# Fitting a nanobody to a MazF family toxin

How can a binder bury greasy side chains on a surface that is also studded with positive charge? This site on a MazF family toxin, part of a toxin-antitoxin system, mixes aliphatic and aromatic residues with arginines and lysines. The former benefit from being shielded from water, while the charged tips of the latter need water or a polar partner.

Target sequence: MADFNRYDILVGRVEYADGSGAKNRPAMVIRFDDEIIKVLRITSQYEGKSAAIQQQYFEITDWFKAGLKKPSWIDTVRYYELNKAQIKFTIIGKLSQRDIERFKIFIRERLEQ

Starting nanobody: EVKLVESGGGLVQPGGSLRLSCAASGFTISNYRMAWYRQTPGKQRDLVADIQNFDSTNYGDSVKGRFTISRDNTKNTVYLQMNSLKPEDTAVYYCTAENIRLAFFTDNYQSWGQGTQVTVSS

Here is the predicted structure of the unmutated complex.
């Protein structure tokens, strides 16, 4: 009974390791099973990052259609595991089809890095 | 062939320390999420610690401040330094490797070691 799919955008209270978990930050679903959801964080904070980190940020072209309130990037530096039983979240949208295709190219280019 | 071999488990008294090692072969750990999970009988596996790009680390709440994950890319090995051990740390500890970028293309993106037993008791 999964209520979500890959590329869905979630918002909720999430405890991230870097202390950001109390914020209602959006995240994109990567994978899930009966117990956990693996997500990438979504951020609007791009310009303050090092060049190396910026190369791992995917710009969402259709952020408004995806349910986001402002220009946003998917942070592929690391991902997070969320416990489905302990997390309250809302699905606010999903990546547009063109952004999914752009994201797949972005990720494929980075498989060998 | 991807392999992960854990070592360093054993019996230790409360307050003691152990260092677990996870030697990887068949791939280079620098581009992978490397993690330690633990499991007690009858319970689900819990994330203990992970280390990802740029040595970004994450810890389970019950081990923060006591455990440290690290890696040595020249030895292709990940470590878990466990200090101030408590009886509730008793579990089988598993090393894992994931290339989450592969998860978008294949179900075969994870590897798990066989596990090493850690027992904390008097």
């Amino acid at each position: 009974m999964a209520d979500f799919n890959r590329y869905d955008i979630l918002v909720g209270r999430v405890e991230y390791a870097d202390g950001s978990g109390a914020k209602n930050r959006p995240a994109m679903v990567i994978r899930f099973d009966d117990e956990i959801i693996k997500v990438l964080r979504i951020t609007s904070q791009y310009e303050g990052k090092s060049a190396a980190i910026q190369q791992q940020y995917f710009e969402i072209t259709d952020w408004f259609k995806a349910g986001l309130k402002k220009p946003s990037w998917i942070d592929t530096v690391r991902y997070y595991e969320l416990n489905k039983a302990q997390i309250k979240f809302t699905i606010i949208g999903k990546l547009s089809q063109r952004d999914i295709e752009r994201f797949k190219i972005f990720i494929r280019e980075r498989l060998e890095q | 062939e991807v392999k992960l071999v854990e070592s360093g488990g054993g019996l230790v008294q409360p307050g003691g320390s152990l260092r677990l090692s996870c030697a990887a072969s068949g791939f280079t750990i620098s581009n992978y999420r490397m993690a330690w999970y633990r499991q007690t009988p009858g319970k689900q596996r819990d994330l203990v610690a992970d280390i990802q790009n740029f040595d970004s680390t994450n810890y389970g709440d019950s081990v923060k401040g006591r455990f440290t994950i690290s890696r040595d890319n020249t030895k292709n090995t990940v470590y878990l330094q466990m200090n101030s051990l408590k009886p509730e740390d008793t579990a089988v500890y598993y090393c894992t490797a994931e290339n989450i970028r592969l998860a978008f293309f294949t179900d075969n993106y994870q590897s798990w070691g066989q596990g090493t037993q850690v027992t904390v008791s008097s």

Nothing here is measured: the structures are predicted, and each effect on binding is a computational judgment of the modelled interface. Numbering runs sequentially along each chain and follows no antibody scheme. Each variant makes a few swaps in the template, the best nanobody so far. Target residues are always marked as such.

## The loops around target I30, R78 and Y79

What happens with N53Y, S56D and I100W? In CDR2, N53 hydrogen-bonds to the backbone of target V77, and S56 to target R78. In CDR3, I100 lies against target I30 and Y79. Predicted affinity holds level, and the starting design remains the template. W100 additionally reaches target L40 and T76, but Y53 loses its hydrogen bond and D56 keeps only the backbone one. Extra packing may offset the polar losses.

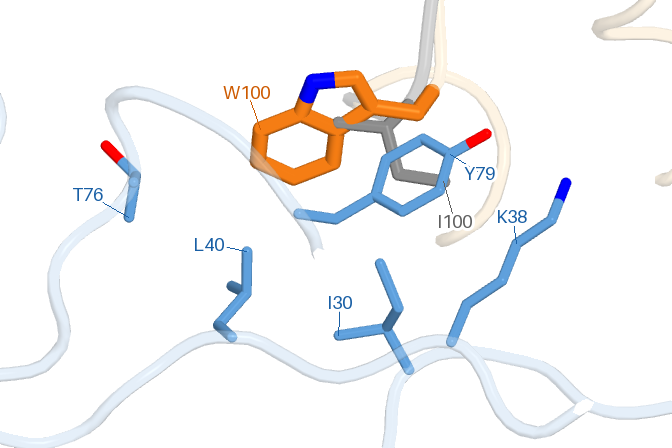
I100W near target I30, L40, T76 and Y79, with the old side chain gray, the new one orange and target residues blue. Throughout, dashed lines are the polar contacts of just the one model drawn; a bond that most other predictions lack is treated as absent in the text.

How do Q52M and F104L fare? Q52 in CDR2 touches target R78 and bonds to the backbone of target Y79, while F104 in CDR3 sits among target R6, Y7, M28, I30 and F103. The calculation has no clear preference. M52 trades its hydrogen bond for packing, and L104 settles against target I30, L40 and I107, giving up a backbone bond to target R6. The new contacts seem roughly to replace the old.

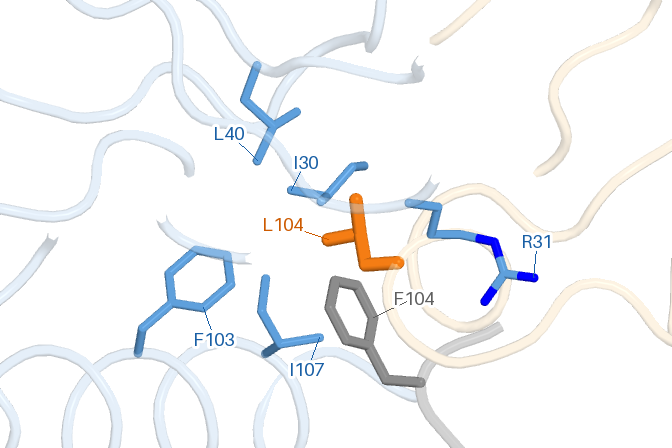
F104L near target I30, L40, F103 and I107, with the old binder laid onto the new pose.

What follows from R33Y, R101L and A103I? R33 in CDR1 forms a salt bridge with target E81 and bonds to target Y79. In CDR3, R101 bonds to target Q56 and lies along target I107, R110 and L111, while the A103 backbone bonds to target R6 and R31. Predicted affinity falls sharply, and the swaps are dropped. The binder cannot be placed reliably, so no contacts explain the loss.

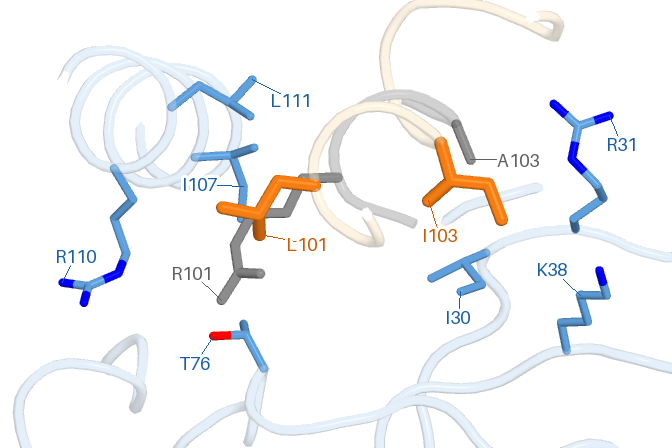
R101L and A103I with target I30, R31, I107 and L111.

Do R101K and Y109H make a difference? R101 spans target Q56 and the helix bearing target L111, and Y109, late in CDR3, rests on target R31. The calculation disfavors this variant. K101 keeps the arginine's partners, whereas H109 has no lasting contact and I100 leaves target I30. The lost packing is a plausible cause, though neither swap is tested alone.

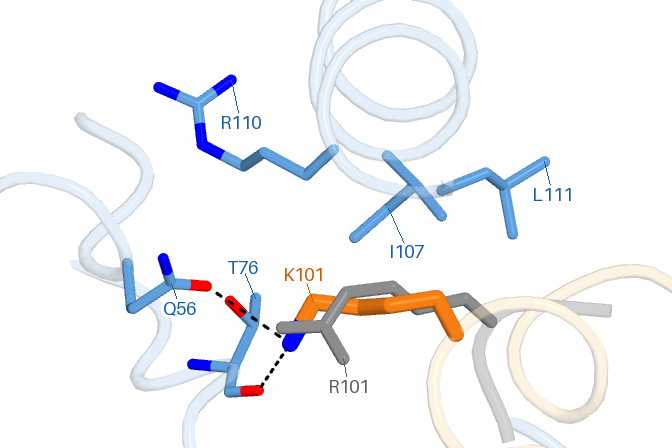
R101K beside target Q56, I107, R110 and L111.

What about T57K and Y59L in CDR2? T57 only grazes target R78, and Y59 has no regular partner. Predicted affinity is essentially unchanged. Neither new residue engages the toxin, which suggests that both lie outside the working interface.

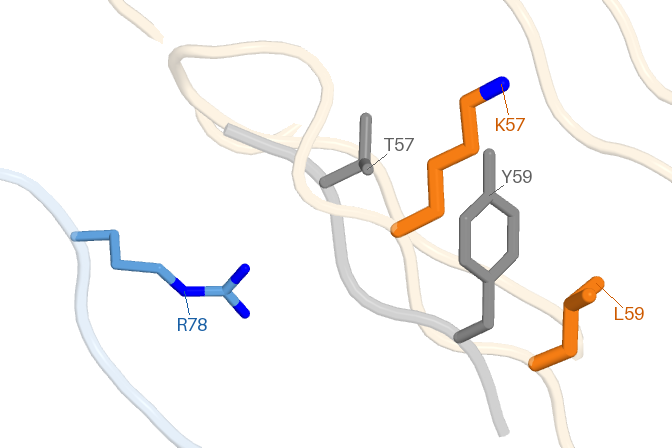
T57K and Y59L with target R78.

How does the binder respond to Q52I and N99G? Q52 bonds to the backbone of target Y79, and N99 in CDR3 brushes target L111. The variant is strongly disfavored by the calculation, with no dependable pose to inspect. Isoleucine cannot make glutamine's side-chain hydrogen bond and glycine may loosen CDR3, but both explanations are conjecture.

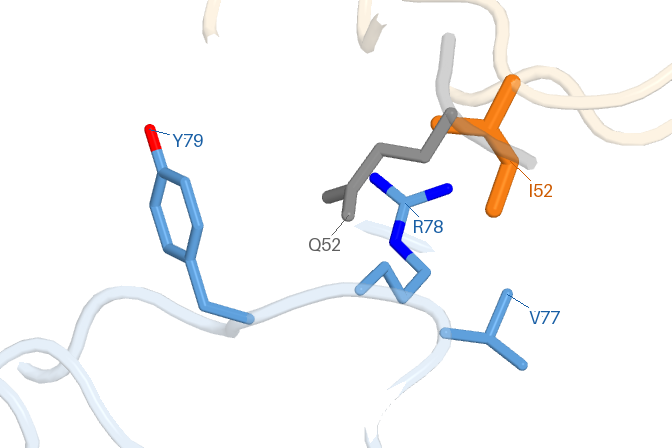
Q52I beside target V77, R78 and Y79.

Where do S56I, N58S and Y109R lead? S56 bonds to target R78, N58 skims the same arginine, and Y109 covers target R31. Predicted affinity drops steeply, so the template stands. The pose is too uncertain to read. Possibly the serine hydroxyl is missed, or R109 is repelled by target R31.

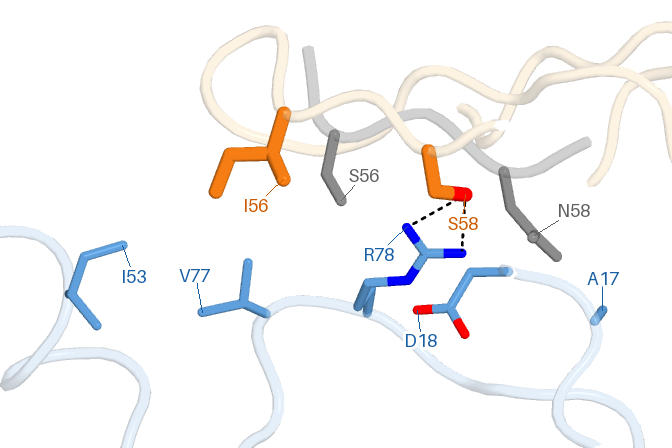
S56I and N58S with target A17, D18, V77 and R78.

What comes of pairing A103I with F104L? A103 offers only a methyl side chain near target R31, and F104 occupies the patch around target Y7, I30 and F103. Predicted affinity rises, and this variant becomes the template. I103 retains its backbone bonds and contacts target I30, R31, K38 and Y79. L104 meets target Y7, I30, F103 and I107 while keeping its backbone bond to target R6. Broader nonpolar burial probably helps, although each swap has already appeared in other company without a gain.

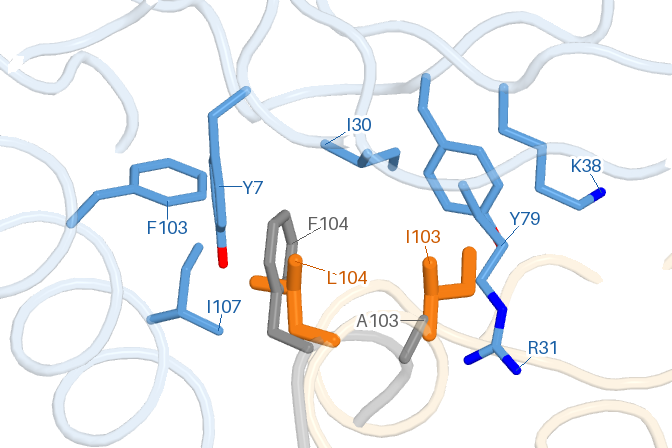
A103I and F104L among target Y7, I30, R31, Y79, F103 and I107.

## The target's 76–79 loop and neighboring helices

What do Q52I and I100M do to this template? Q52 lies against target R78 and Y79, bonding to the latter's backbone, and I100 now touches target I30, L40 and I107. The calculation heavily disfavors the pair. I52 lacks the hydrogen bond, M100 moves over to target V77, R78 and Y79, and N53 loses hold of target V77. Both loops appear to surrender useful anchors.

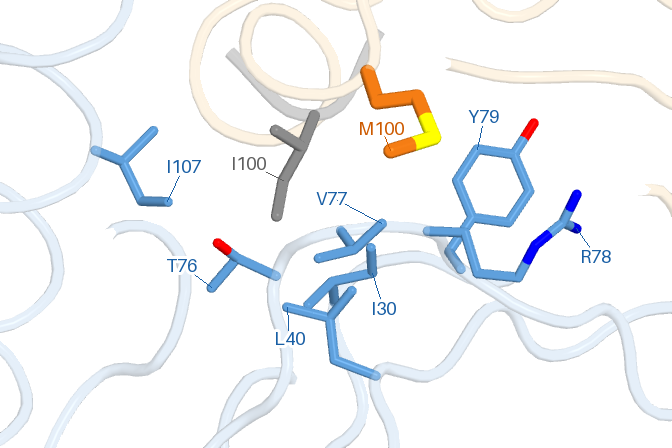
I100M among target I30, L40, V77, R78, Y79 and I107.

How are N53W and I103W received? N53 bonds to the backbone of target V77, and I103 sits among target I30, R31, K38 and Y79. There is a large fall in predicted affinity. W53 touches target Q56 and V77 without that bond. W103 keeps its neighbors but loses its backbone bond to target R6, and I100 leaves target I30, L40 and I107. The added bulk may push CDR3 out of its seat.

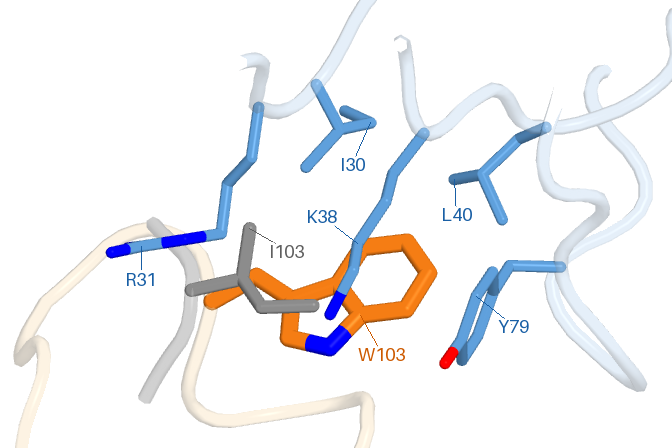
I103W among target I30, R31, K38, L40 and Y79.

What is the effect of Q52F and N53L? Q52 and N53 bond to the backbone at target Y79 and V77, respectively. Predicted affinity falls, and the template is kept. F52 still lies against target R78 and Y79, but L53 hardly reaches target V77. The hydrogen bonds disappear, as do those from framework Y37 and Q44 to target E81 and E35, apparently with too little packing in return.

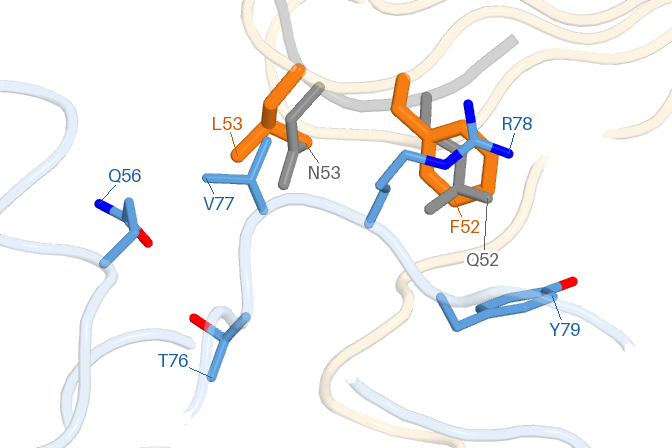
Q52F and N53L beside target Q56, V77, R78 and Y79.

Do N58K and R101S shift the balance? Here N58 touches target A17, while R101 touches target L111 and forms a salt bridge with target E112. The computed result is about even, and neither swap is retained. K58 finds target Y80, and S101 keeps only target L111. The salt bridge may be worth little, or the new contact may compensate.

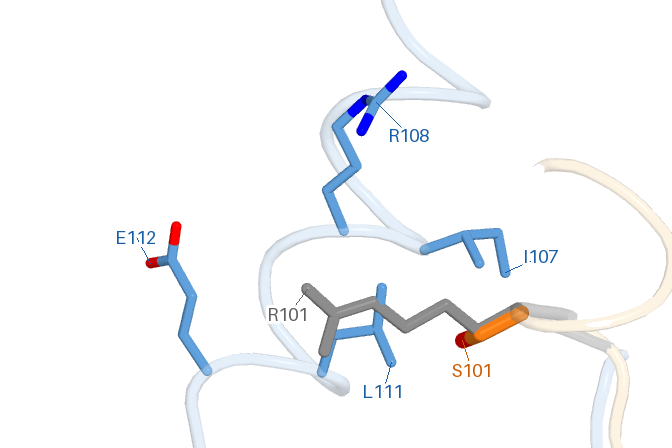
R101S near target I107, R108, L111 and E112.

What results from R33F, F54L and I100L? R33 touches target Y79 and pairs with target E81, but also lies near positively charged target K38. F54 in CDR2 contacts target A52, I53 and V77, and I100 contacts target I30, L40 and I107. The calculation favors this variant, which becomes the template. F33 rests on target Y79, L54 on target A52, I53 and Q56, and L100 on target L40, T76 and I107. N53 now bonds to target Q56 and the backbone of target T76. Relief of charge repulsion and a resettled CDR2 may outweigh the lost salt bridge, but no single swap can be credited.

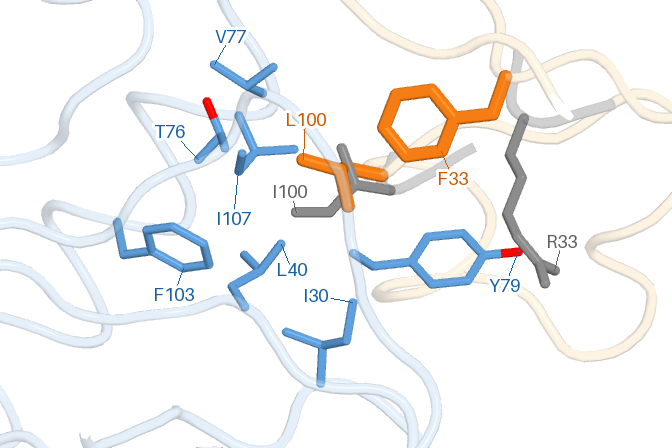
I100L and R33F with target L40, T76, Y79 and I107.

How do Q52F and N53L behave in this setting? Q52 still bonds to the backbone of target Y79, while N53 bonds to target Q56 and T76 and, backbone to backbone, to target V77. Predicted affinity stays about the same, so the template does too. F52 contacts target R78 and Y79, and L53 keeps both packing and the backbone bond at target V77. That bond needs no particular side chain, which may explain why the pair is now tolerated.

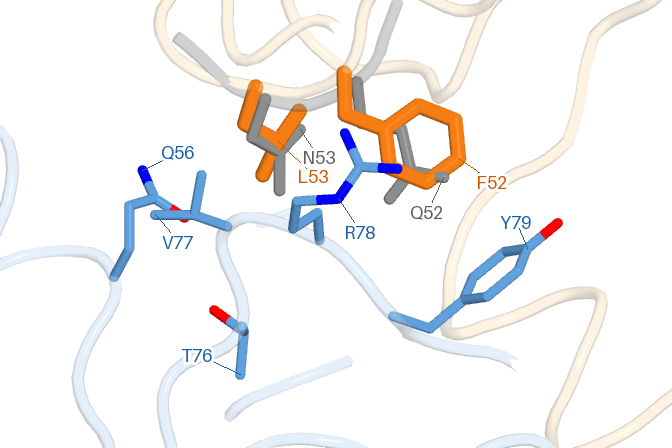
N53L and Q52F along target T76, V77, R78 and Y79.

What happens with N31Y and Q52W? N31 in CDR1 makes glancing contact with target L111, and Q52 holds target R78 and Y79. Predicted affinity falls a long way. Y31 reaches target Q113, and W52 keeps its neighbors without the hydrogen bond. The backbones of N53 and S56 also lose their bonds to target V77 and R78, suggesting that the large indole pries CDR2 away.

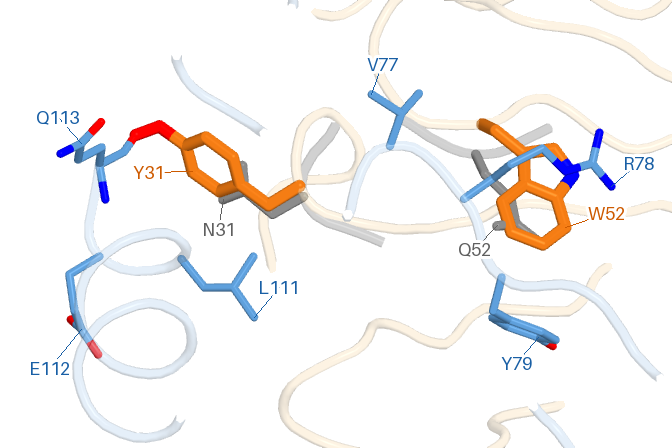
Q52W and N31Y with target R78, Y79, L111 and Q113.

How does N53L fare alongside N58K? N53 bonds to target Q56, T76 and V77, while N58 scarcely meets target R78. The calculation rates the variant level with the template, which stays. L53 keeps its packing and backbone bond at target V77, and K58 remains peripheral. The asparagine's side-chain bonds seem dispensable here.

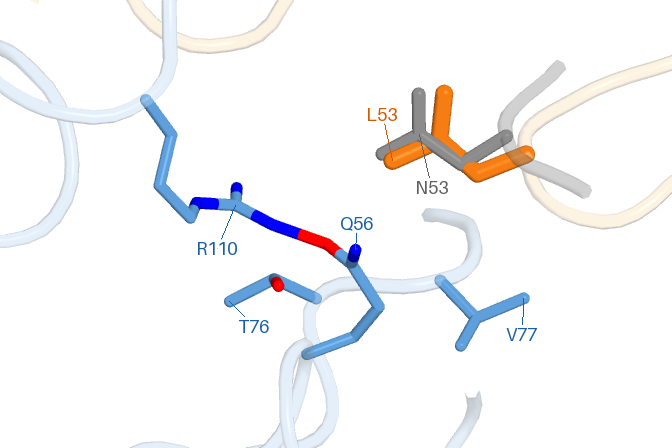
N53L near target Q56, T76, V77 and R110.

## CDR3 at target R6, R31 and the I107 helix

What do T106S and D107P change? T106 and D107 both use their backbones to bond to target R31. Predicted affinity hardly moves, and the swaps are not carried forward. S106 and P107 preserve those bonds, so this stretch probably matters more for its main chain than for its side chains.

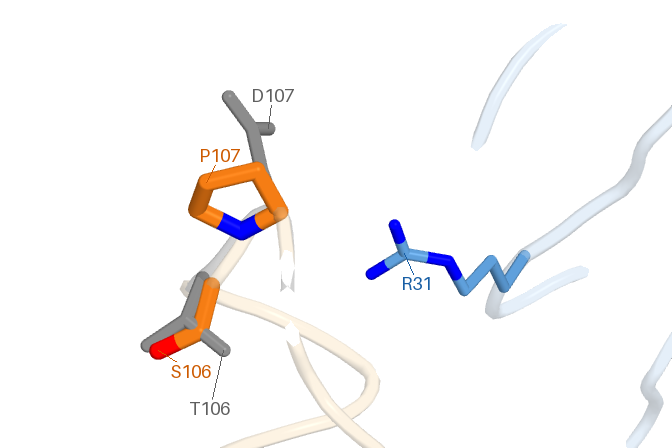
T106S and D107P beside target R31.

What follows from R101W and L104M? In this template R101 touches only target L111, while L104 contacts target I30, F103 and I107. Predicted affinity rises, making this variant the template. W101 spreads across target K104, I107, R108 and L111. M104 keeps the backbone bond to target R6 and nestles against target R6, Y7, I30 and F103. An uncharged indole plausibly suits the hydrocarbon stems of this basic helix, and flexible methionine may mold to the adjoining patch. Their separate contributions are unknown.

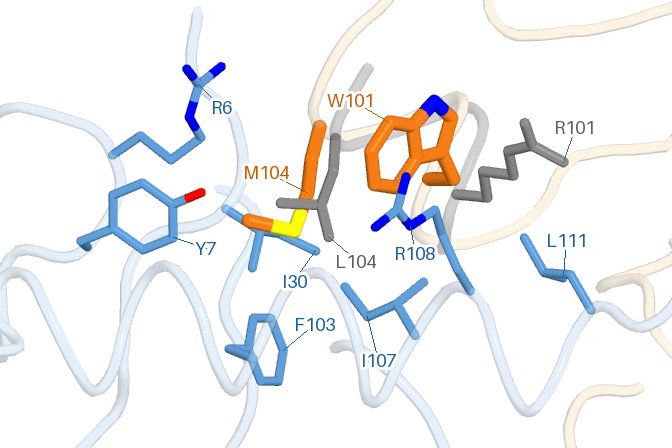
L104M and R101W with target R6, Y7, I30, F103, I107, R108 and L111.

## The whole interface

The best design carries R33F, F54L, I100L, R101W, A103I and F104M, the last by way of leucine. Its interface is modelled with confidence, and its predicted affinity is far above that of the start.

Final nanobody: EVKLVESGGGLVQPGGSLRLSCAASGFTISNYFMAWYRQTPGKQRDLVADIQNLDSTNYGDSVKGRFTISRDNTKNTVYLQMNSLKPEDTAVYYCTAENLWLIMFTDNYQSWGQGTQVTVSS

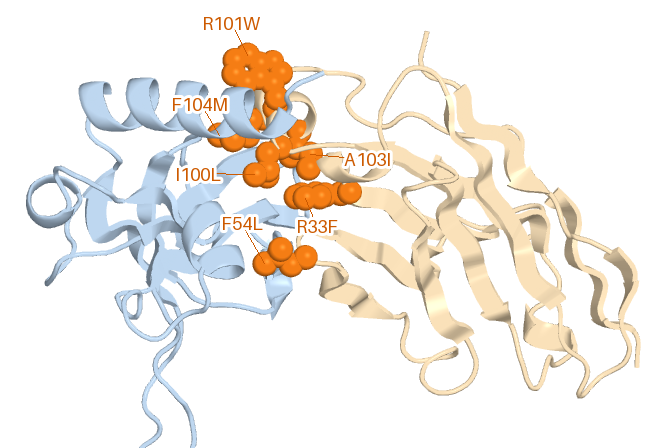
The final complex, with the target pale blue, the binder pale orange and side chains that differ from the start as orange spheres.

The predictions favor a hydrophobic CDR3 held by backbone hydrogen bonds to target R6 and R31. Because the swaps come in groups, preferences at single positions are inferences. They point to leucine at 100 against target L40 and T76, a broad aromatic at 101 along the helix, isoleucine at 103 between target I30 and Y79, and methionine at 104 near target Y7 and F103. Outside CDR3, the favored combination has phenylalanine at 33 on target Y79 and leucine at 54 against target A52 and I53.

Around target R78 and Y79, the predictions favor keeping the polar set of D50, Q52, S56 and E98. Position 53 accepts leucine when its backbone stays bonded to target V77. They argue against isoleucine or tryptophan at 52, tryptophan at both 53 and 103, and histidine or arginine in place of Y109. Added bulk is best avoided wherever it costs the backbone hydrogen bonds that seat the loops.